Researcher: The target is a nucleotidyltransferase domain-containing protein: MVLRLWACKSGVKRMTDNYPVPVTDTLLKEITRRIVERFDPERIVLFGSRATGSSRTDSDVDLLVVMDTNRPPIQRAIEVKRACRPRFVSMDVLVKTPQEMEARLERGSFFLRQILEQGKVLYERQP

The starting binder is a nanobody, numbered sequentially along its chain: DVQLVESGGGLVQPGGSLRLSCAASESILRRYGIAWYRQGPGEQRELVAVIYVYGLEKYADSVKGRFTISRDNAKNMVYLLMSNLRPEDTAVYYCNRIRGTPWGQGTQVTVSS

Structure prediction before any mutation:
């Protein structure tokens, strides 16, 4: 079922249904797996309404991905979304390096602190 | 505060099976993946297996195919089913979230004839 949300090469008929697809635990696990396999991140944190339990079917999947990278920030998000975003699921992806996370938290970023305090940790690499 | 609490260890013969249990608070299980670690005498604690919030699992190479990690959110439990046990699996086993502190007392697993 989850595999039908990523386009098939074999010419399977396109889904004509434009309604948002429910974001299940199985879908979040698969999104996580795709990011981990491609990018080997240090951490993936789900935040926003889906982390707090207030989400609707059409709510974004909001992810913080912490990983080493030399890419500019905009290109990081595009590449991660391309690797993991299911069709018909709205996603926002924030990609930070570990050094950027450390610097922002030392400066007192309320936004990043809230993500880390209220988010769900979908994946964390062992030290 | 009450931490994660390990149980289910014991003495078992090589080739045997044992299931370890990790009792954790709902607040921890809701937000974090839980890992099993083990520490033999004079050794450093090493990762054995981890299960993430939505069920992604990872295993150390030394236990793949023999150990299975699982979680039961309704009971606030994480389990480690150990099969085909070997003498080198002898250790104190701990559960914790990754980078979590403090550590519990652990549960001793001894694999011996």
């Amino acid at each position: 079922m989850v595999l039908r949300l990523w386009a098939c090469k074999s010419g399977v008929k396109r889904m004509t249904d434009n309604y948002p697809v429910p974001v299940t635990d199985t879908l979040l696990k698969e999104i996580t797996r795709r990011i981990v396999e491609r990018f080997d991140p240090e951490r993936i944190v789900l935040f926003g309404s889906r982390a707090t339990g207030s989400s609707r079917t059409d709510s974004d999947v909001d992810l913080l991905v912490v990983m080493d990278t030399n890419r500019p920030p905009i290109q990081r998000a595009i590449e991660v979304k391309r690797a993991c975003r299911p069709r018909f699921v709205s996603m926002d992806v924030l990609v930070k390096t570990p050094q950027e996370m450390e610097a922002r938290l030392e400066r007192g970023s309320f936004f990043l602190r809230q993500i880390l305090e209220q988010g769900k940790v979908l994946y964390e690499r062992q030290p | 505060d009450v931490q994660l609490v390990e149980s289910g260890g014991g003495l078992v013969q090589p080739g045997g099976s044992l299931r370890l249990s990790c009792a954790a608070s709902e607040s921890i299980l809701r937000r974090y993946g839980i890992a099993w670690y083990r520490q033999g005498p004079g050794e450093q604690r090493e990762l054995v297996a981890v299960i993430y919030v939505y069920g992604l699992e990872k295993y150390a190479d030394s236990v793949k195919g023999r150990f299975t990690i699982s979680r039961d959110n309704a009971k606030n439990m994480v389990y480690l089913l150990m099969s085909n046990l070997r003498p080198e699996d002898t250790a104190v086993y701990y559960c914790n979230r990754i980078r979590g502190t403090p550590w519990g007392q652990g549960t001793q697993v001894t694999v011996s004839s």

Modeller: All structures and binding changes here are computed predictions, not measurements.

Researcher: The first round is Y52L+G55A, in CDR2. Y52 rests against target L122, Y123 and E124 and hydrogen-bonds to the E124 backbone, while G55 grazes target K29. What is the expected outcome?

Modeller: Likely much impaired, so the starting design stays the template. No reliable bound arrangement emerges. Leucine may cover this strand less well than a ring, but the alanine could also be responsible.

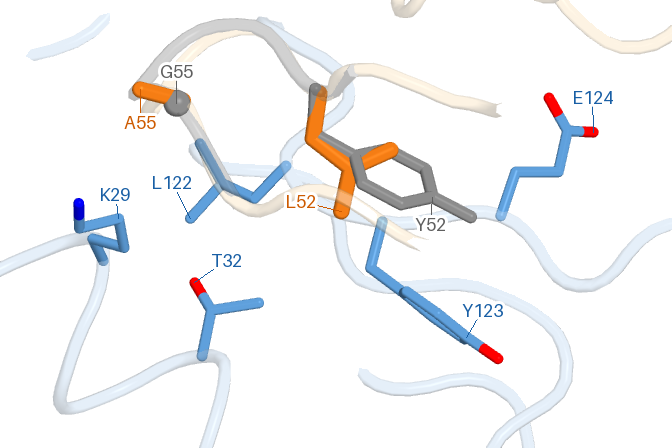
Y52L+G55A overlaid on the earlier pose near target K29 and L122 to E124, with old side chains gray, new ones orange and target residues blue. The close-ups each come from a single predicted structure, whose polar contacts are dashed; the discussion ignores those that don't recur across predictions.

Researcher: In K58R+I98M, K58 lies against target Y123, and CDR3's I98 against target E124 and Q126. Better, worse or a tie?

Modeller: Predicted better, and it becomes the template. M98 keeps both partners, while R58 only brushes target V36 and Y123. Binder R99 gains packing on E124 as Y52 loses it. Flexible methionine may fit more comfortably, though neither substitution is isolated.

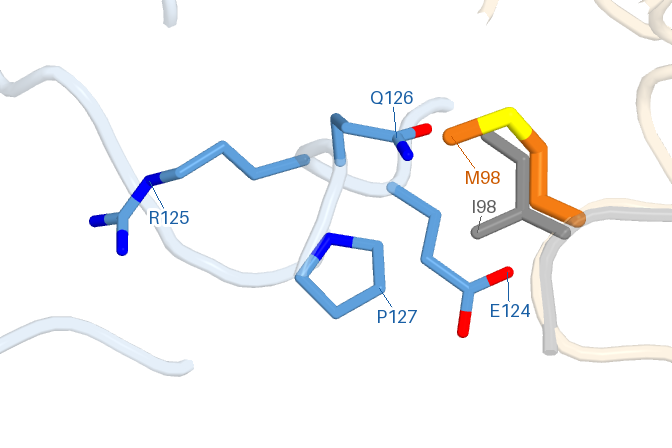
I98M beside target E124 to P127.

Researcher: R99 forms a salt bridge with target E124, hydrogen-bonds to the R125 backbone and touches P127, despite target R43's like charge nearby. Does R99P improve binding?

Modeller: No, predicted binding is far worse. Only packing against E124 survives. Besides removing the polar contacts, proline restricts the backbone, which may distort CDR3.

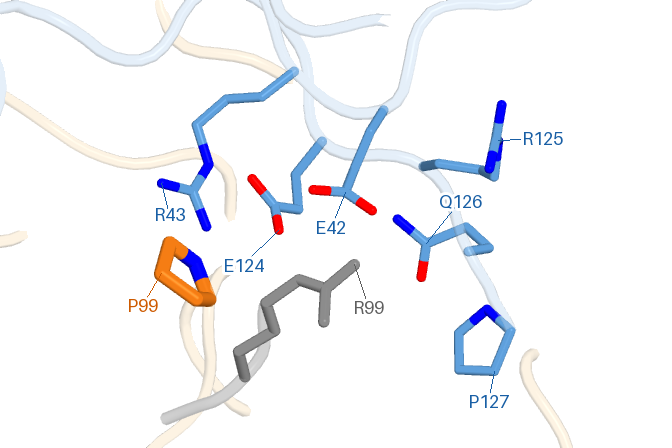
R99P near target R43 and E124 to P127.

Researcher: How would binding shift with R30T+R31I+Y32R, in CDR1? R30 skims target K120, and Y32 sits on V121. R31 touches target E117 and Q118, hydrogen-bonds to the backbones of L116, E117 and G119, and pairs backbones with V121.

Modeller: It would likely weaken sharply, with no dependable placement on the target. Isoleucine's side chain cannot donate arginine's hydrogen bonds, a plausible cause among three simultaneous changes.

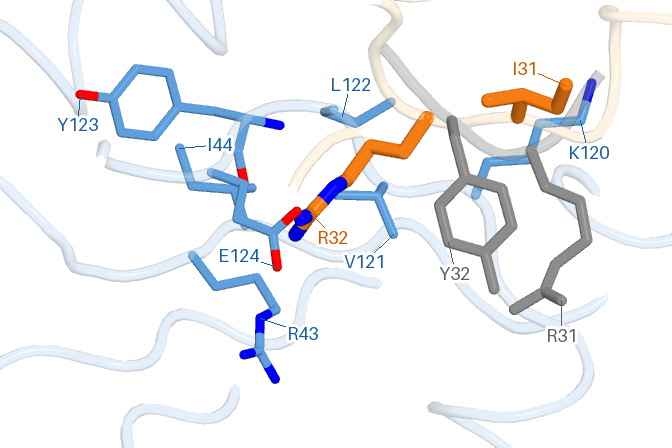
R31I and Y32R overlaid on the earlier pose near target K120 to E124.

Researcher: What do you expect from L56I+R58P? L56 leans on the target helix at K29 and R33, and R58 lightly contacts V36 and Y123.

Modeller: Likely far below the template, again without a trustworthy pose. Isoleucine branches near the backbone and proline lacks a backbone hydrogen-bond donor, so either might disturb CDR2.

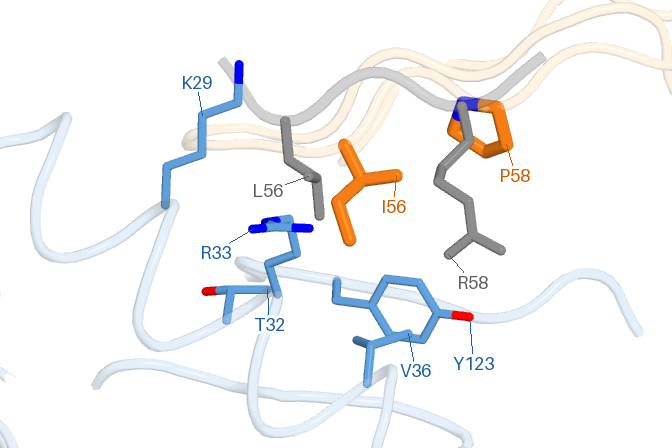
L56I+R58P near target K29, R33, V36 and Y123.

Researcher: How would you rate Y32R+M98L? Y32 covers target V121, and M98 meets target E124 and Q126.

Modeller: Much worse, by prediction. Both positions keep those partners and R32 adds a salt bridge to E124, but binder R31 loses its hydrogen bond to target L116. The new charge pair may not repay losing a ring over hydrophobic V121, or leucine may fit poorly.

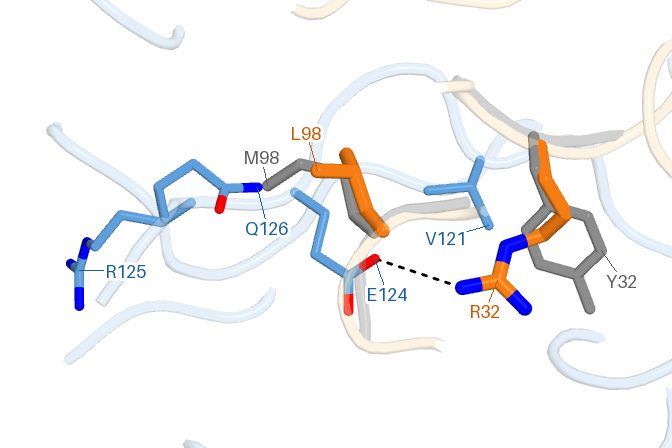
Y32R+M98L beside target V121, E124 and Q126.

Researcher: Does Y52L+R99K help? Y52 lies along target L122 and Y123 and bonds to the E124 backbone, while R99 engages target E124, R125 and P127.

Modeller: No, modelled binding drops steeply, and no convincing complex forms. Lysine keeps the charge but has fewer hydrogen-bonding options. Both variants with L52 lose their pose, which casts suspicion on the leucine without proving it responsible.

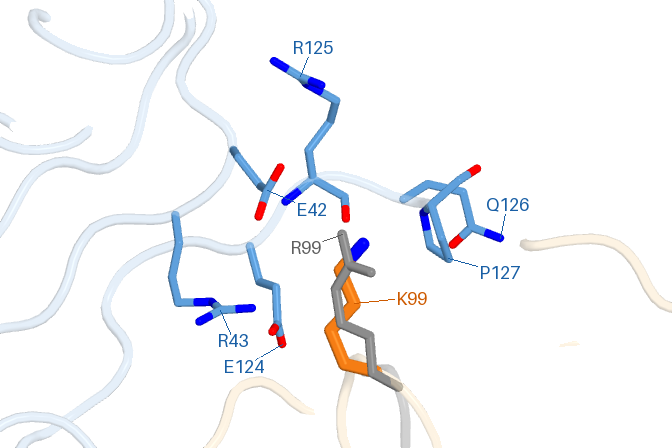
R99K overlaid on the earlier pose near target R43 and E124 to P127.

Researcher: What would G33F+Y54E do? G33 just reaches target V121. Y54 nestles among target D25, L28, K29 and L122 and hydrogen-bonds to K120.

Modeller: Binding would probably weaken greatly, and the pose becomes uncertain. Glutamate would put a charge near two leucines and acidic D25, while phenylalanine may not fit in glycine's space.

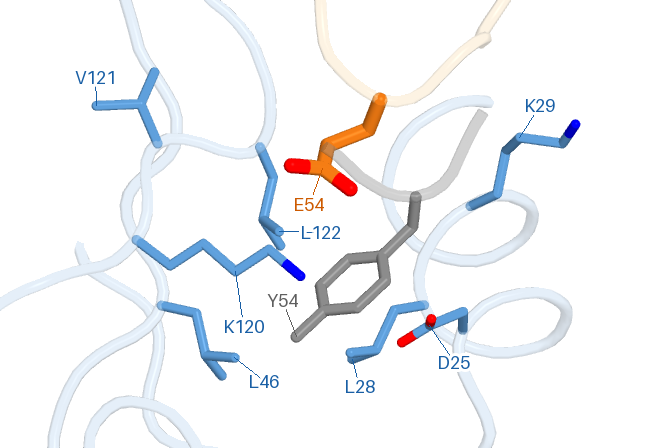
Y54E among target D25, L28, K29, K120 and L122.

Researcher: What is the forecast for R30Y+R99Q? R30 has only slight contact with target K120, whereas R99 holds its salt bridge to target E124 and its contacts with R125 and P127.

Modeller: Likely comparable, so the template stays. Q99 merely grazes target R43 and E124. Y30 hydrogen-bonds to the target A51 backbone and, along with Y54, presses on K120, while L56 leaves K29. The gains may offset the losses, and the salt bridge appears replaceable.

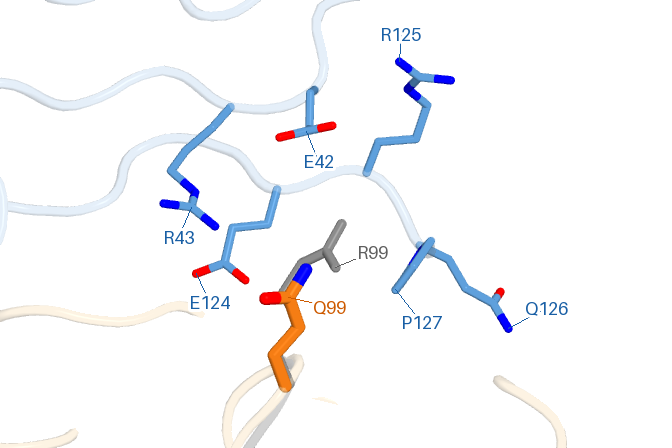
R99Q near target R43 and E124 to P127.

Researcher: R30V+R58N alters two light contacts, R30 with target K120 and R58 with target V36 and Y123. Better, worse or a tie?

Modeller: Predicted worse. V30 still brushes K120, but N58 has no lasting partner. Asparagine may be too short to reach, though valine could contribute too.

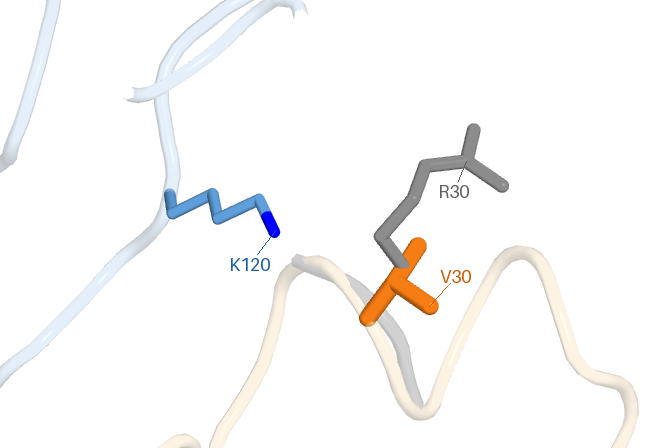
R30V beside target K120.

Researcher: Is Y52F+M98E+T101G an improvement? Y52 contacts target L122, Y123 and the E124 backbone, M98 rests on target E124 and Q126, and T101 has no consistent partner.

Modeller: No, it is expected to bind far worse. F52 packs along L122 to E124, and G101 stays unengaged. E98 touches target V121 but sits near E124, so charge repulsion is a likely cause. Binder L56 also loses K29, and R99 loses P127.

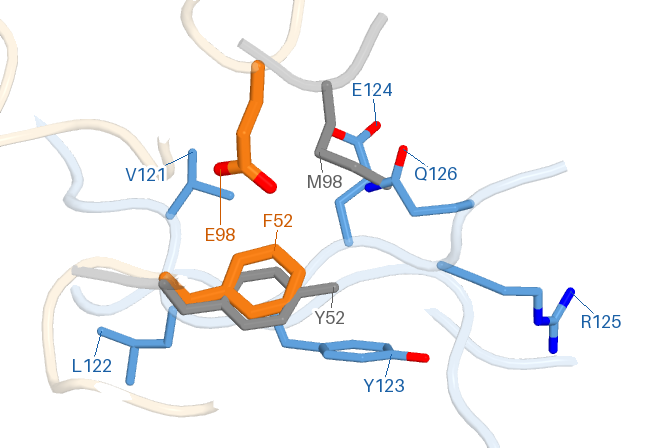
Y52F and M98E along target V121 to Q126.

Researcher: How would binding respond to G55D, where the glycine glances off target K29?

Modeller: It would probably strengthen, and this becomes the template. D55 still only grazes K29, and binder L56 stops packing there, so the contacts don't explain the gain. A negative charge may suit this stretch of helix, with its basic K29 and R33.

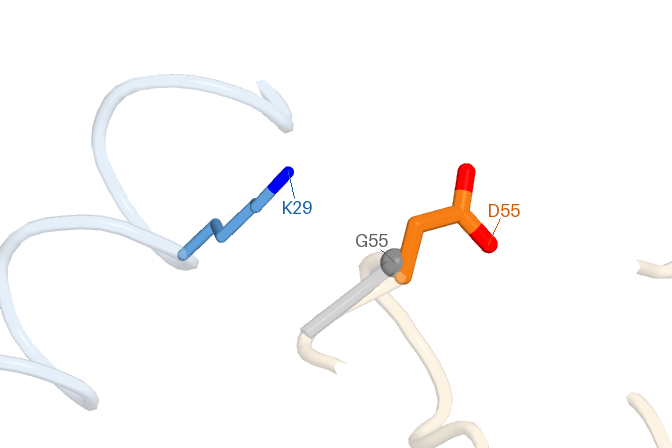
G55D beside target K29.

Researcher: What should we expect of R30K+R31K+M98L? R30 skims target K120, R31 bonds to the backbones of target L116, E117, G119 and V121, and M98 contacts target E124 and Q126.

Modeller: Likely heavily impaired. K30 still skims K120, and D55 gains a backbone hydrogen bond with target K29. However, K31 loses the G119 hydrogen bond and L98 loses Q126. Lysine's single amine may not replace arginine's branched tip, though M98L could share the blame.

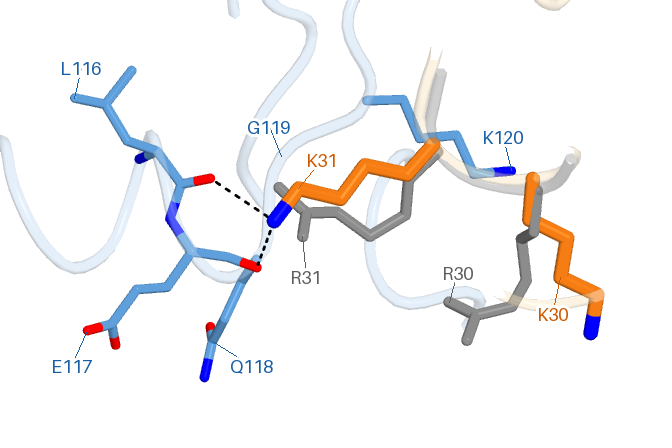
R30K and R31K beside target L116 to K120.

Researcher: How does R30E+Y32W+Y52F rate? R30 brushes target K120, Y32 sits on V121, and Y52 spans L122 to E124, bonding to the E124 backbone.

Modeller: Predicted better, making it the template. E30 forms a backbone hydrogen bond with K120, while binder Y54 loses its bond to that lysine. W32 and F52 keep their packing partners, though F52 has no hydroxyl to bond with. Glutamate may complement K120's charge, and tryptophan may cover V121 more fully.

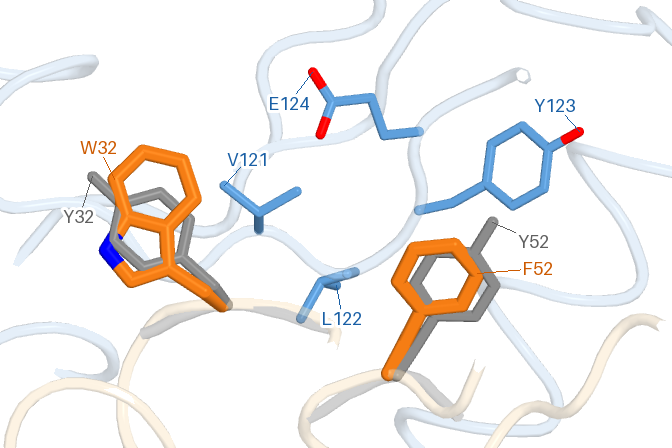
Y32W and Y52F along target V121 to E124.

Researcher: E30R+F52Y reverses two of those. E30 has the backbone bond with target K120, and F52 lies along target L122 to E124. Does binding rise?

Modeller: No, predicted binding is worse, so the template holds. Y52 and Y54 recover their hydrogen bonds, but R30 only grazes K120, Y52 stops packing on E124, and R99 loses target P127. Since W32 stays, E30, F52 or both appear to contribute.

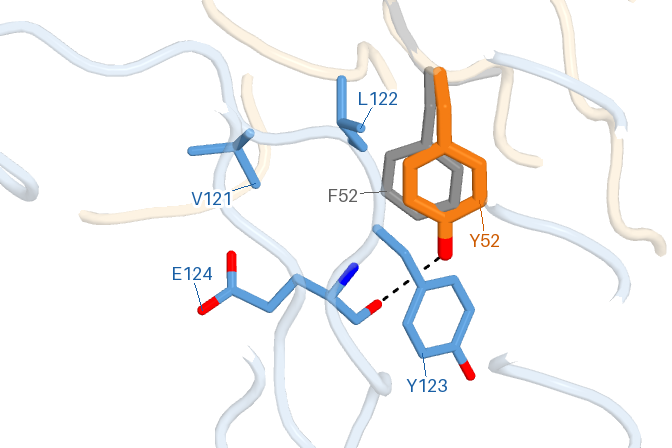
F52Y beside target V121 to E124.

Researcher: What would F52H+R58Y do? F52 covers target L122 to E124, and in this template R58 hydrogen-bonds to target Y123.

Modeller: Binding would likely weaken a great deal. H52 keeps only Y123, and Y58 meets target Q126 instead. Binder E30, Y54 and R99 lose contacts with target K120, L46 and P127, respectively. The smaller, more polar histidine may seat poorly, or tyrosine may displace the binder.

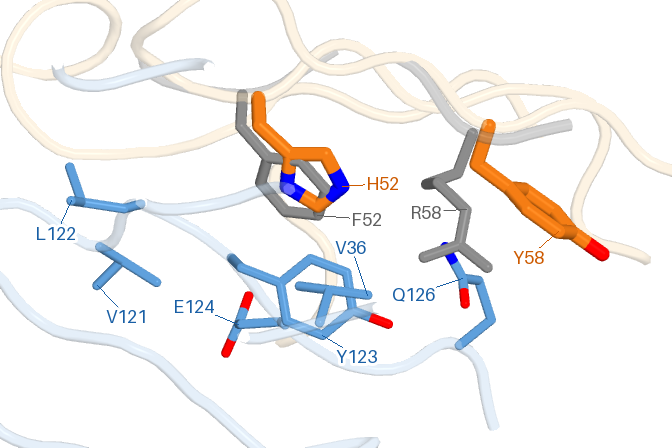
F52H+R58Y near target V121 to E124 and Q126.

Researcher: Which design is best overall?

Modeller: The one carrying R30E+Y32W+Y52F+G55D+K58R+I98M, predicted to bind far better than the start, with a confidently modelled interface: DVQLVESGGGLVQPGGSLRLSCAASESILERWGIAWYRQGPGEQRELVAVIFVYDLERYADSVKGRFTISRDNAKNMVYLLMSNLRPEDTAVYYCNRMRGTPWGQGTQVTVSS

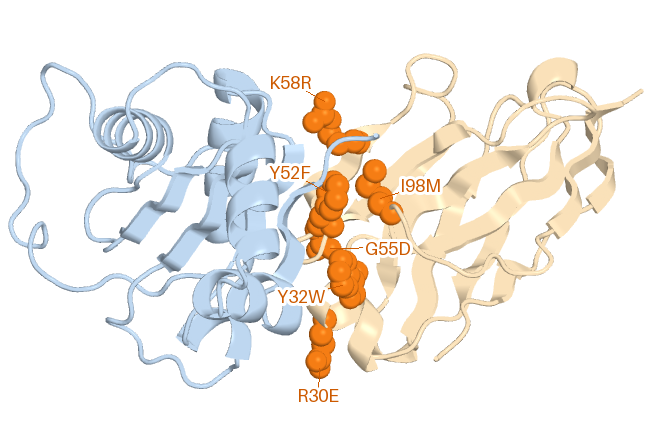
The final complex, with the target pale blue, the binder pale orange and side chains that differ from the start as orange spheres.

Researcher: What does this target want from a binder?

Modeller: The predictions favor a binder that follows the target from L116 to P127. Binder R31 hydrogen-bonds to the backbone at one end, and aromatic W32 and F52 cover target V121 to E124. At the other end, flexible M98 meets target E124 and Q126, framework L47 touches Q126, and R99 pairs with E124. Binder Y54 fills the patch around target L28, L46 and L122, L56 leans on R33, and the long R58 reaches Y123. Acidic side chains at binder 30 and 55 appear to suit target K120 and K29.

The predictions disfavor proline at binder 99. Less certainly, because these come in combinations, they argue against replacing R31, removing the rings at 32, 52 or 54, putting glutamate or leucine at 98, and putting proline at 58.